# Nanobody mutations against F0F1 ATP synthase subunit epsilon

The target is F0F1 ATP synthase subunit epsilon from Caulobacteraceae.

Target sequence: MRLLITTPGAIVADHADITAVRAEDETGEFGVLPHHADLVTALSVSVVGWRHQDGRQGYCAVRGGLLTVSDGCEVAVATREAILGDDLGRLETVVKGRLTSEAEEERQARARAEHLRVQAIRQMIGFLRPQASSGGRDRP

Starting nanobody, numbered sequentially along the chain: QVQLQESGGGLVQPGGSLRLSCAASGDVFSILQIGWYRQSPGKQRELVATISHGGRTEHVYSVKGRFTISRENAKNAWYLQMNSLKPEDTGVYYCHALDFNLESSWGQGTQVTVSS

Backbone model:
Amino acid sequence: MRLLITTPGAIVADHADITAVRAEDETGEFGVLPHHADLVTALSVSVVGWRHQDGRQGYCAVRGGLLTVSDGCEVAVATREAILGDDLGRLETVVKGRLTSEAEEERQARARAEHLRVQAIRQMIGFLRPQASSGGRDRP
Amino acid sequence: QVQLQESGGGLVQPGGSLRLSCAASGDVFSILQIGWYRQSPGKQRELVATISHGGRTEHVYSVKGRFTISRENAKNAWYLQMNSLKPEDTGVYYCHALDFNLESSWGQGTQVTVSS
């Protein structure tokens, strides 16, 4: 089974000798094994884990993303941010602290940008309505 | 460690039904996912169905609509309901546990024979 983990502009992990993958979405934690049904799911801010054929384990903290399983053997993860590590406990702490805070900050930034966009639209409408009387007046 | 014990196998006629049971003991809180596998004579062991810790189920195409995996958390038990059985469903059925470290545990298997 192959596991491919990508971010914009980088391949973070690409392994062809994988026997199992652990991941988490809104339903909770689940495993992907060879001959798994095709799947598309949105990952939580979580740690993706995998086991190699020789018994080695790998871990990658992800800031959400998309997991797909195709042809019973191709597992792809696309995420905005990925942090490789060899210690599951430490990566879970990183997920709880850093990646969750960054996701919250992004939601707040989108809300501020939308608020500013609405304000700009209101100012434009106000400008168009009173324009007849202020042909020469400066407007900020 | 997790120990698994299957039961419920047997001889059944085509079109019949069986319910397999898998009882888990030991470190049952470490179980990420339970699966049922089968091995037909002369073939490799193949996946049949899985149920994850969160309750997500998956079934392979050849058994979809006929087999249903389920669990009973109070008993640490999992089930495979097999309906509309066919001769090609004949084989040894194994309960499999995948733990959160992605280590496998296997039961001893239970024989299912579908024959007239």
């Amino acid at each position: 089974m192959r596991l491919l983990i990508t971010t914009p502009g980088a391949i973070v992990a690409d392994h062809a000798d994988i026997t199992a993958v652990r991941a988490e979405d809104e339903t909770g934690e689940f495993g992907v094994l060879p001959h798994h049904a095709d799947l598309v799911t949105a990952l939580s801010v979580s740690v993706v884990g995998w086991r190699h054929q020789d018994g080695r384990q790998g871990y990658c903290a992800v800031r959400g993303g998309l997991l797909t399983v195709s042809d019973g053997c191709e597992v792809a993860v696309a995420t905005r941010e990925a942090i490789l590590g060899d210690d599951l406990g430490r990566l879970e702490t990183v997920v709880k602290g850093r990646l969750t805070s960054e996701a919250e900050e992004e939601r707040q930034a989108r809300a501020r940008a939308e608020h500013l966009r609405v304000q700009a639209i209101r100012q434009m409408i106000g400008f168009l309505r009173p324009q007849a009387s202020s042909g020469g007046r400066d407007r900020p | 460690q997790v120990q698994l014990q299957e039961s419920g196998g047997g001889l059944v006629q085509p079109g019949g039904s069986l319910r397999l049971s898998c009882a888990a003991s030991g470190d049952v809180f470490s179980i990420l996912q339970i699966g049922w596998y089968r091995q037909s004579p002369g073939k490799q062991r193949e996946l049949v169905a899985t149920i994850s810790h969160g309750g997500r189920t998956e079934h392979v195409y050849s058994v979809k609509g006929r087999f249903t995996i389920s669990r009973e958390n109070a008993k640490n038990a999992w089930y495979l309901q097999m309906n509309s059985l066919k001769p090609e469903d004949t084989g040894v059925y194994y309960c499999h546990a995948l733990d959160f470290n992605l280590e496998s545990s296997w039961g001893q298997g239970t024989q299912v024979t579908v024959s007239s």

All structures and binding effects described here come from computation, with none measured in an experiment.

## Trial 1: Q33H/S52L

Q33H/S52L falls far behind the starting design, the initial reference, in the prediction. In the reference, the binder's Q33 (CDR1) rests against target G31 and hydrogen-bonds to its backbone, while S52 (CDR2) lies against target F30. The variant has no reliable pose. Leucine may crowd a space suited to serine, but its effect cannot be separated from that of the histidine.

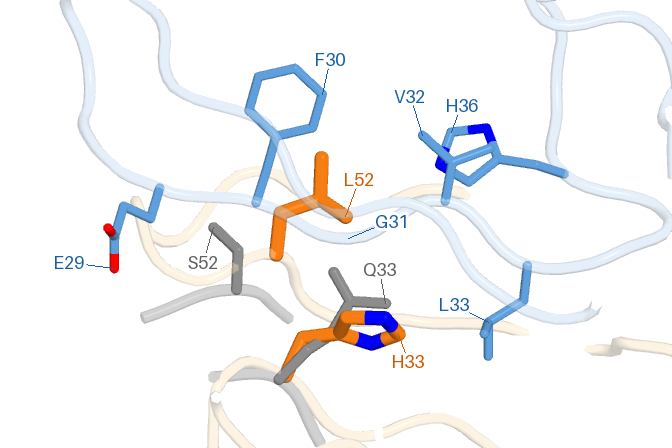
Q33H/S52L near target E29, F30, G31, L33 and H36, with old side chains in gray, new ones in orange and target residues in blue. Dashes in these pictures mark polar contacts in a single prediction; the description keeps to bonds found in a majority of the models.

## Trial 2: S104D

S104D outperforms the reference in silico. Serine at this CDR3 position has no lasting contact with the target, whereas aspartate forms a salt bridge with target R51, the likely source of the gain. The loop also adjusts: the backbone hydrogen bond to R51 passes from the binder's N101 to L102, and N101 bonds to target Q57 instead. Binder L98 and L102 lose their packing on target A20 and V21, respectively. S104D is carried forward.

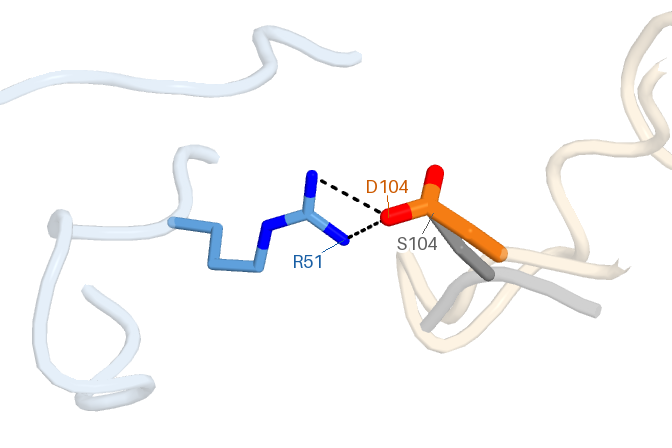
S104D beside target R51.

## Trial 3: H53K

With H53K, the prediction is essentially unchanged. Histidine and lysine at this CDR2 position both only graze target E29. A positive charge near a glutamate can be useful, but no salt bridge appears here, and the reference keeps H53.

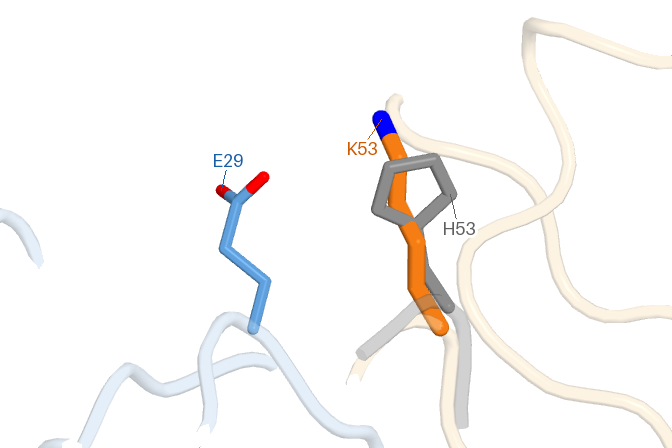
H53K beside target E29.

## Trial 4: L32K/G54V/D104Y

L32K/G54V/D104Y underperforms the reference by a wide margin in silico. Before mutation, the binder's L32 (CDR1) packs against target R22, E29 and F30, G54 (CDR2) sits at the edge of target T27 and E29, and D104 pairs with R51. The variant cannot be placed with confidence. Lysine brings positive charge near R22, valine restricts a flexible backbone, and tyrosine removes the charge behind the salt bridge. Any of these could contribute.

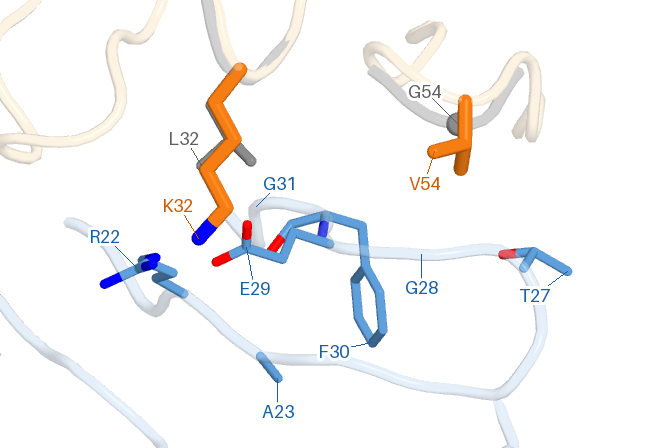
L32K/G54V near target R22, T27, E29 and F30, with the variant overlaid on the earlier design's pose.

## Trial 5: Q33L/E58N/D104G

The prediction puts Q33L/E58N/D104G far behind. At binder position 33, leucine gives up the hydrogen bond to target G31 but packs against both G31 and target L33. In CDR2, N58 keeps the contact that glutamate has with target H36 and also reaches A37. The binder's S52 and G54 gain hydrogen bonds to the backbone of target G31 and E29, respectively.

G104, however, loses the salt bridge to target R51, although binder E103 forms one instead. Losing the aspartate is a plausible cause of the drop, but this trial does not isolate it. The reference stays the same.

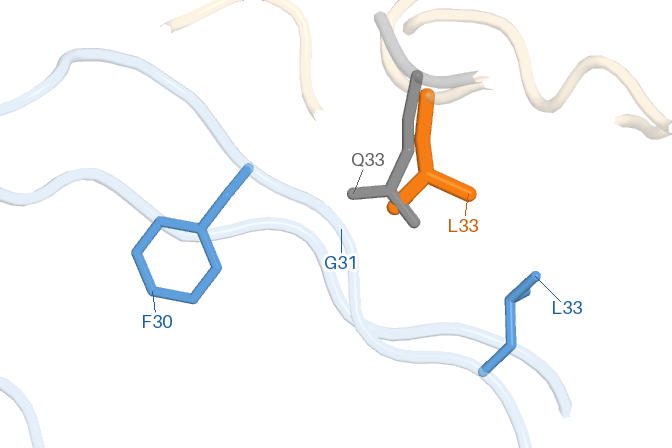
Q33L near target F30, G31 and L33.

## Trial 6: L32F

On its own, L32F comes out far behind in the prediction. The binder's phenylalanine touches target R22, E29 and F30, as leucine does, and adds G31. These contacts do not explain the loss. The rigid ring may fit the space less comfortably than leucine, even though it touches more of the target.

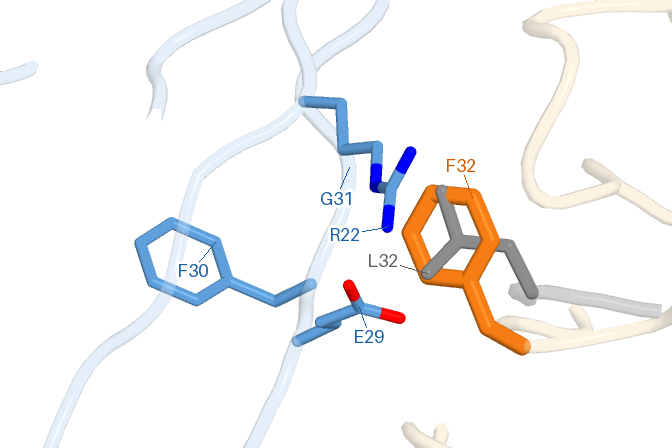
L32F among target R22, E29, F30 and G31.

## Trial 7: F100L/L102G

In silico, the CDR3 pair F100L/L102G underperforms heavily. In the reference, binder F100 lies against target E29, and L102 packs against target R22, W50 and R51 while its backbone bonds to R51. No dependable pose emerges for the variant. Both mutations remove nonpolar bulk, and glycine also loosens the loop, so CDR3 may no longer settle against the target's strands.

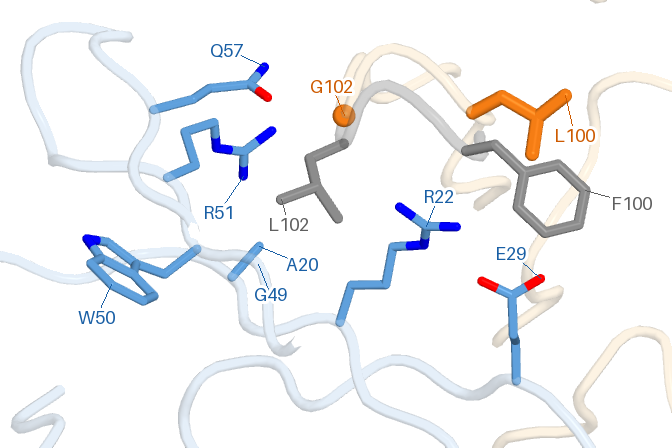
F100L/L102G near target R22, E29, W50 and R51, with the variant superimposed on the earlier design's pose.

## Trial 8: L32Y

L32Y also lands far behind the reference in the prediction. Leucine's packing against target R22, E29 and F30 gives way to an uncertain pose. Together with L32F, this suggests that binder position 32 accommodates a branched aliphatic side chain more readily than an aromatic ring.

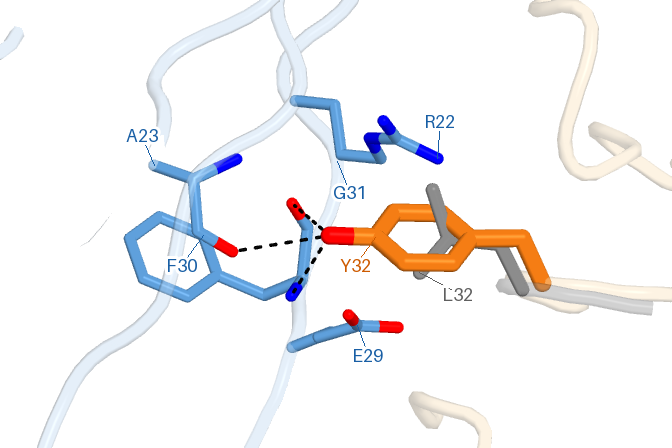
L32Y near target R22, A23, E29, F30 and G31.

## Trial 9: L98Y

L98Y underperforms sharply in silico. The binder's L98, in CDR3, makes a nonpolar contact with target L33, and with tyrosine in its place the binding pose is unresolved. The longer ring and its hydroxyl may be hard to accommodate there, though no new contacts are available to confirm this.

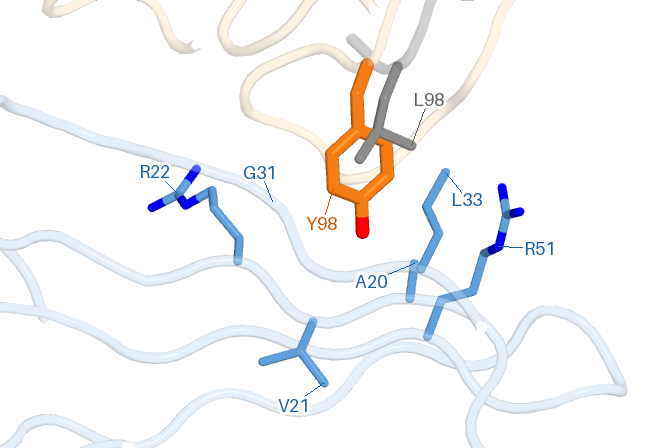
L98Y near target A20, R22, L33 and R51.

## Trial 10: Q33L/L102F

Q33L/L102F comes out far ahead in the prediction. Binder F102 keeps leucine's contacts with target R22, W50 and R51, including the backbone hydrogen bond, and extends to A20, V21, G49 and Q57. The ring appears to cover a strand surface that leucine only partly fills.

Binder L33 again trades glutamine's hydrogen bond for packing against target G31 and L33. As in trial 5, S52 and G54 gain hydrogen bonds to the target backbone at G31 and E29, which suggests that Q33L helps seat CDR2. Binder L32 now reaches G31 too. The share of each mutation in the gain is unknown, and both enter the reference.

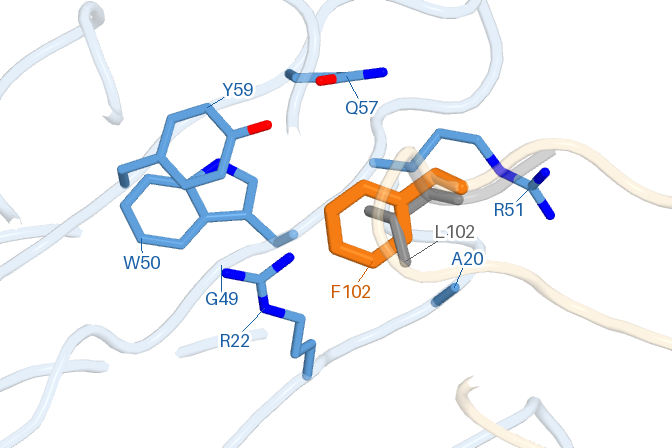
L102F near target A20, R22, W50, R51 and Q57, with the old binder overlaid on the new pose.

## Trial 11: F29D

F29D finishes level with the reference in silico. Neither phenylalanine nor aspartate at this CDR1 position holds a steady contact with the target, which probably explains why such a large chemical change matters so little. The binder keeps F29.

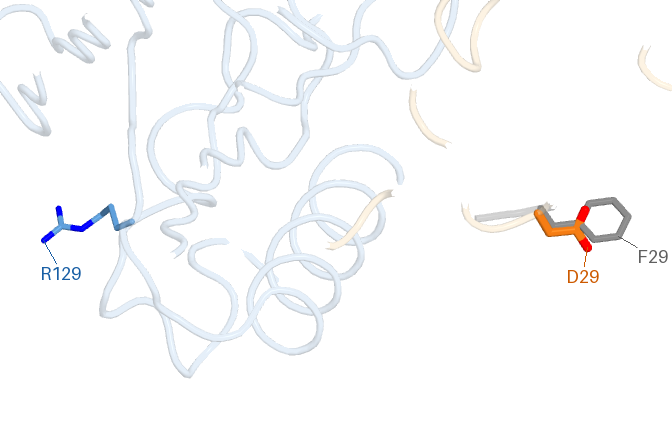
F29D shown with target R129.

## Trial 12: E58N/H96L/D99T

The prediction places E58N/H96L/D99T ahead. Binder N58 preserves the packing on target H36 and adds a hydrogen bond to the backbone of A37; unlike glutamate, its amide can donate such a bond. In CDR3, position 96 only brushes target L33 with either side chain, and position 99 has no persistent contact before or after.

The new hydrogen bond is the most visible explanation, but the other mutations could act through loop shape or charge. All three are carried forward. With Q33L and E58N now both in the reference, suspicion for the loss in trial 5 falls more heavily on D104G.

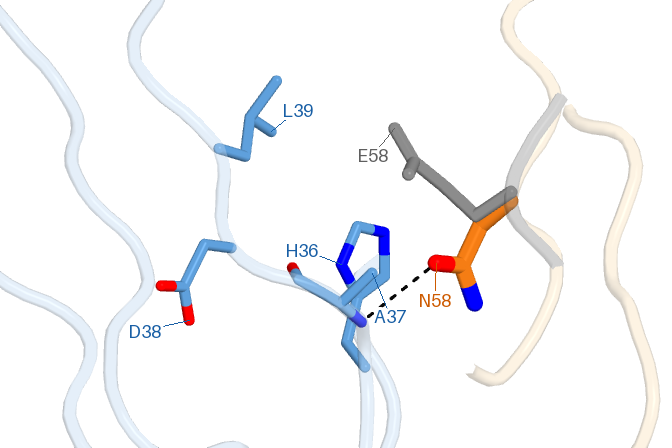
E58N near target H36, A37, D38 and L39.

## Trial 13: S52W/L98T/F100Y

S52W/L98T/F100Y drops far behind in the prediction. In the reference, binder S52 fits against target F30 and bonds to the G31 backbone, and L98 lightly touches target A20, L33 and R51. Binder F100 packs against R22 and E29, with a backbone hydrogen bond to R22. The variant yields no trustworthy pose. Tryptophan in place of a small serine is a likely source of crowding, although the more polar CDR3 side chains may also matter.

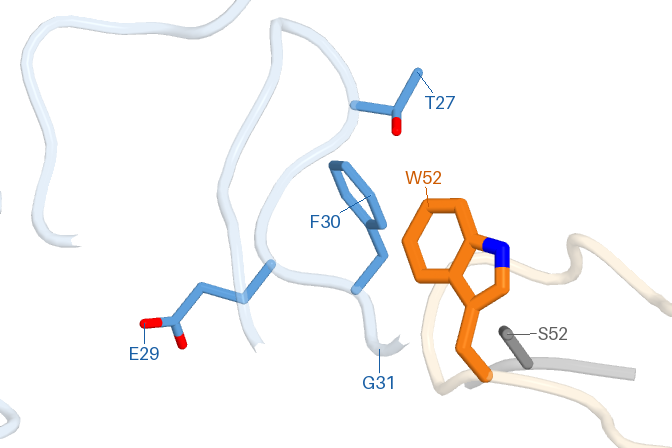
S52W near target T27, E29, F30 and G31.

## Trial 14: S52V/F100L

S52V/F100L substantially underperforms the reference in silico. Binder V52 lacks serine's hydrogen bond and only skims target F30 and G31. L100 retains the backbone bond to target R22 but loses the ring's packing on R22 and E29.

Other binder contacts disappear too: framework Y37 with target L33, G54 with the E29 backbone, and R56 with F30. The interface seems to loosen beyond the mutated sites, and either mutation could be responsible.

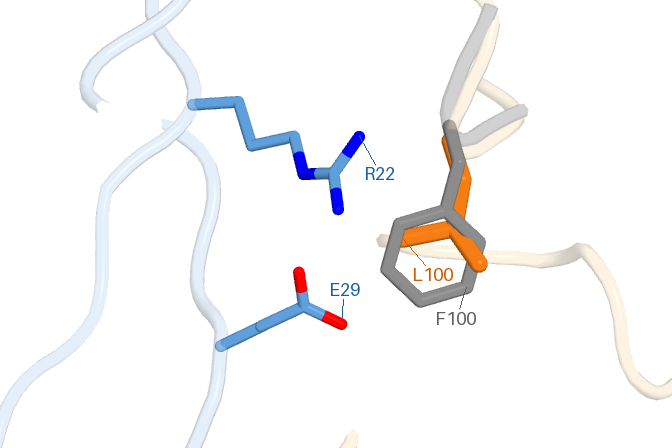
F100L beside target R22 and E29.

## Trial 15: R56L/N58S/L98N

R56L/N58S/L98N comes out far behind in the prediction. In the reference, the binder's R56 (CDR2) forms a salt bridge with target D25, hydrogen-bonds to T41 and packs against F30 and L39. N58 engages target H36 and A37, while L98 makes only light contacts. The variant's pose is uncertain. Leucine cannot reproduce arginine's polar interactions, serine has a shorter reach than asparagine, and N98 puts an amide near nonpolar residues, so several causes are possible.

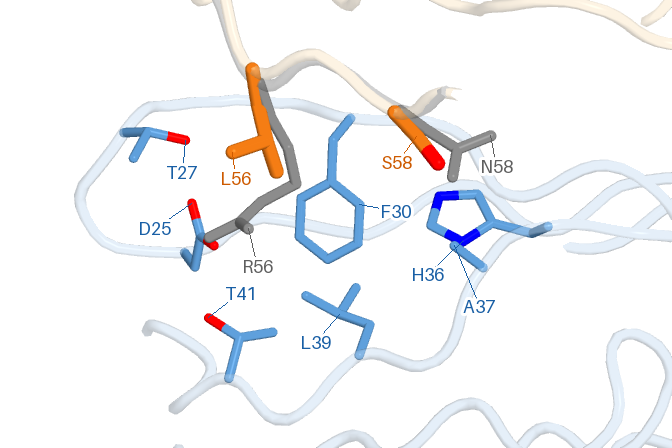
R56L/N58S near target D25, F30, H36, A37 and T41, with the variant laid over the earlier design's pose.

## Trial 16: N101G/F102L

N101G/F102L underperforms the reference in silico. Binder G101 keeps the backbone hydrogen bond to target Q57, which needs no side chain. L102 still bonds to target R51 and packs against G49, W50 and R51, but gives up A20, V21, R22, Q57 and Y59. Binder F100 also loses its packing on R22, while L98 gains contact with A20. The smaller footprint supports a role for the ring at 102, though glycine's flexibility may contribute. The reference is retained.

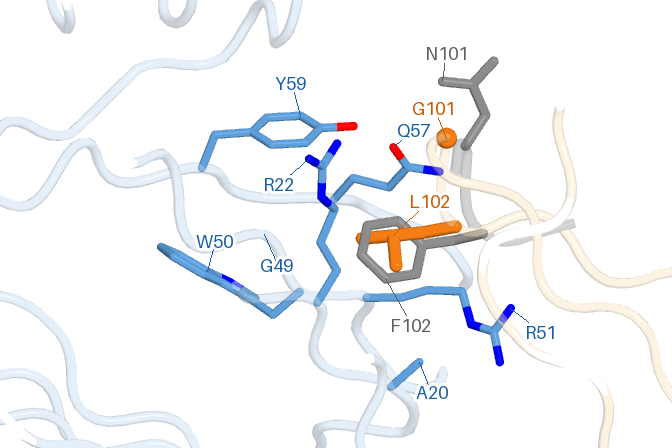
N101G/F102L near target A20, R22, W50, R51, Q57 and Y59.

## What the predictions favor for this target

The best design is the reference from trial 12, carrying Q33L/E58N/H96L/D99T/L102F/S104D. It comes out far ahead of the starting nanobody in the prediction, and its interface is modelled with confidence.

Final sequence: QVQLQESGGGLVQPGGSLRLSCAASGDVFSILLIGWYRQSPGKQRELVATISHGGRTNHVYSVKGRFTISRENAKNAWYLQMNSLKPEDTGVYYCLALTFNFEDSWGQGTQVTVSS

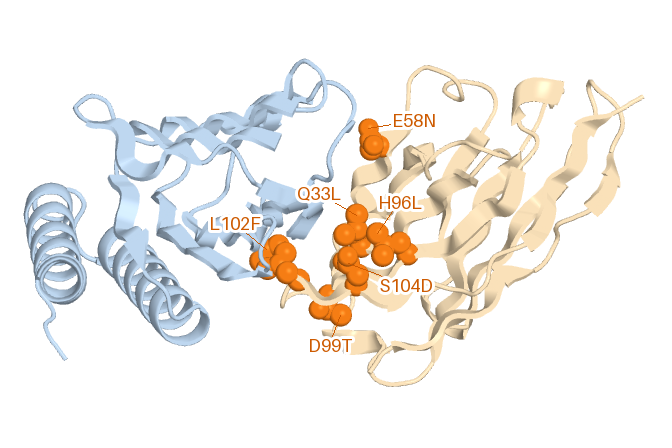
The final complex, with the target in pale blue, the binder in pale orange and side chains that differ from the start as orange spheres.

In CDR3, the predictions favor aromatic packing with a nearby negative charge. Binder F102 covers the target strands around A20 to R22 and G49 to R51, F100 lies against R22 and E29, and D104 pairs with R51. The backbone of binder residues 100 to 102 adds hydrogen bonds to target R22, Q57 and R51.

In CDR1, they favor leucine at 32, against target R22 and E29 to G31, and at 33, where it joins framework Y37 against target L33. In CDR2, the preferred design has small S52 and G54 bonding to the target backbone, positively charged R56 reaching D25 and T41, and the N58 amide bonding to A37. Most of these preferences rest on combined mutations and modelled contacts, while S104D is supported on its own.

The clearest changes to avoid are aromatic rings at binder position 32 and tyrosine at 98, each predicted to be far worse alone. Combinations that enlarge S52, shrink F100 or residue 102, or remove the charge at 56 or 104 also fare poorly. The mutations tried at binder positions 29 and 53, which have little or no target contact, make no appreciable difference to predicted binding.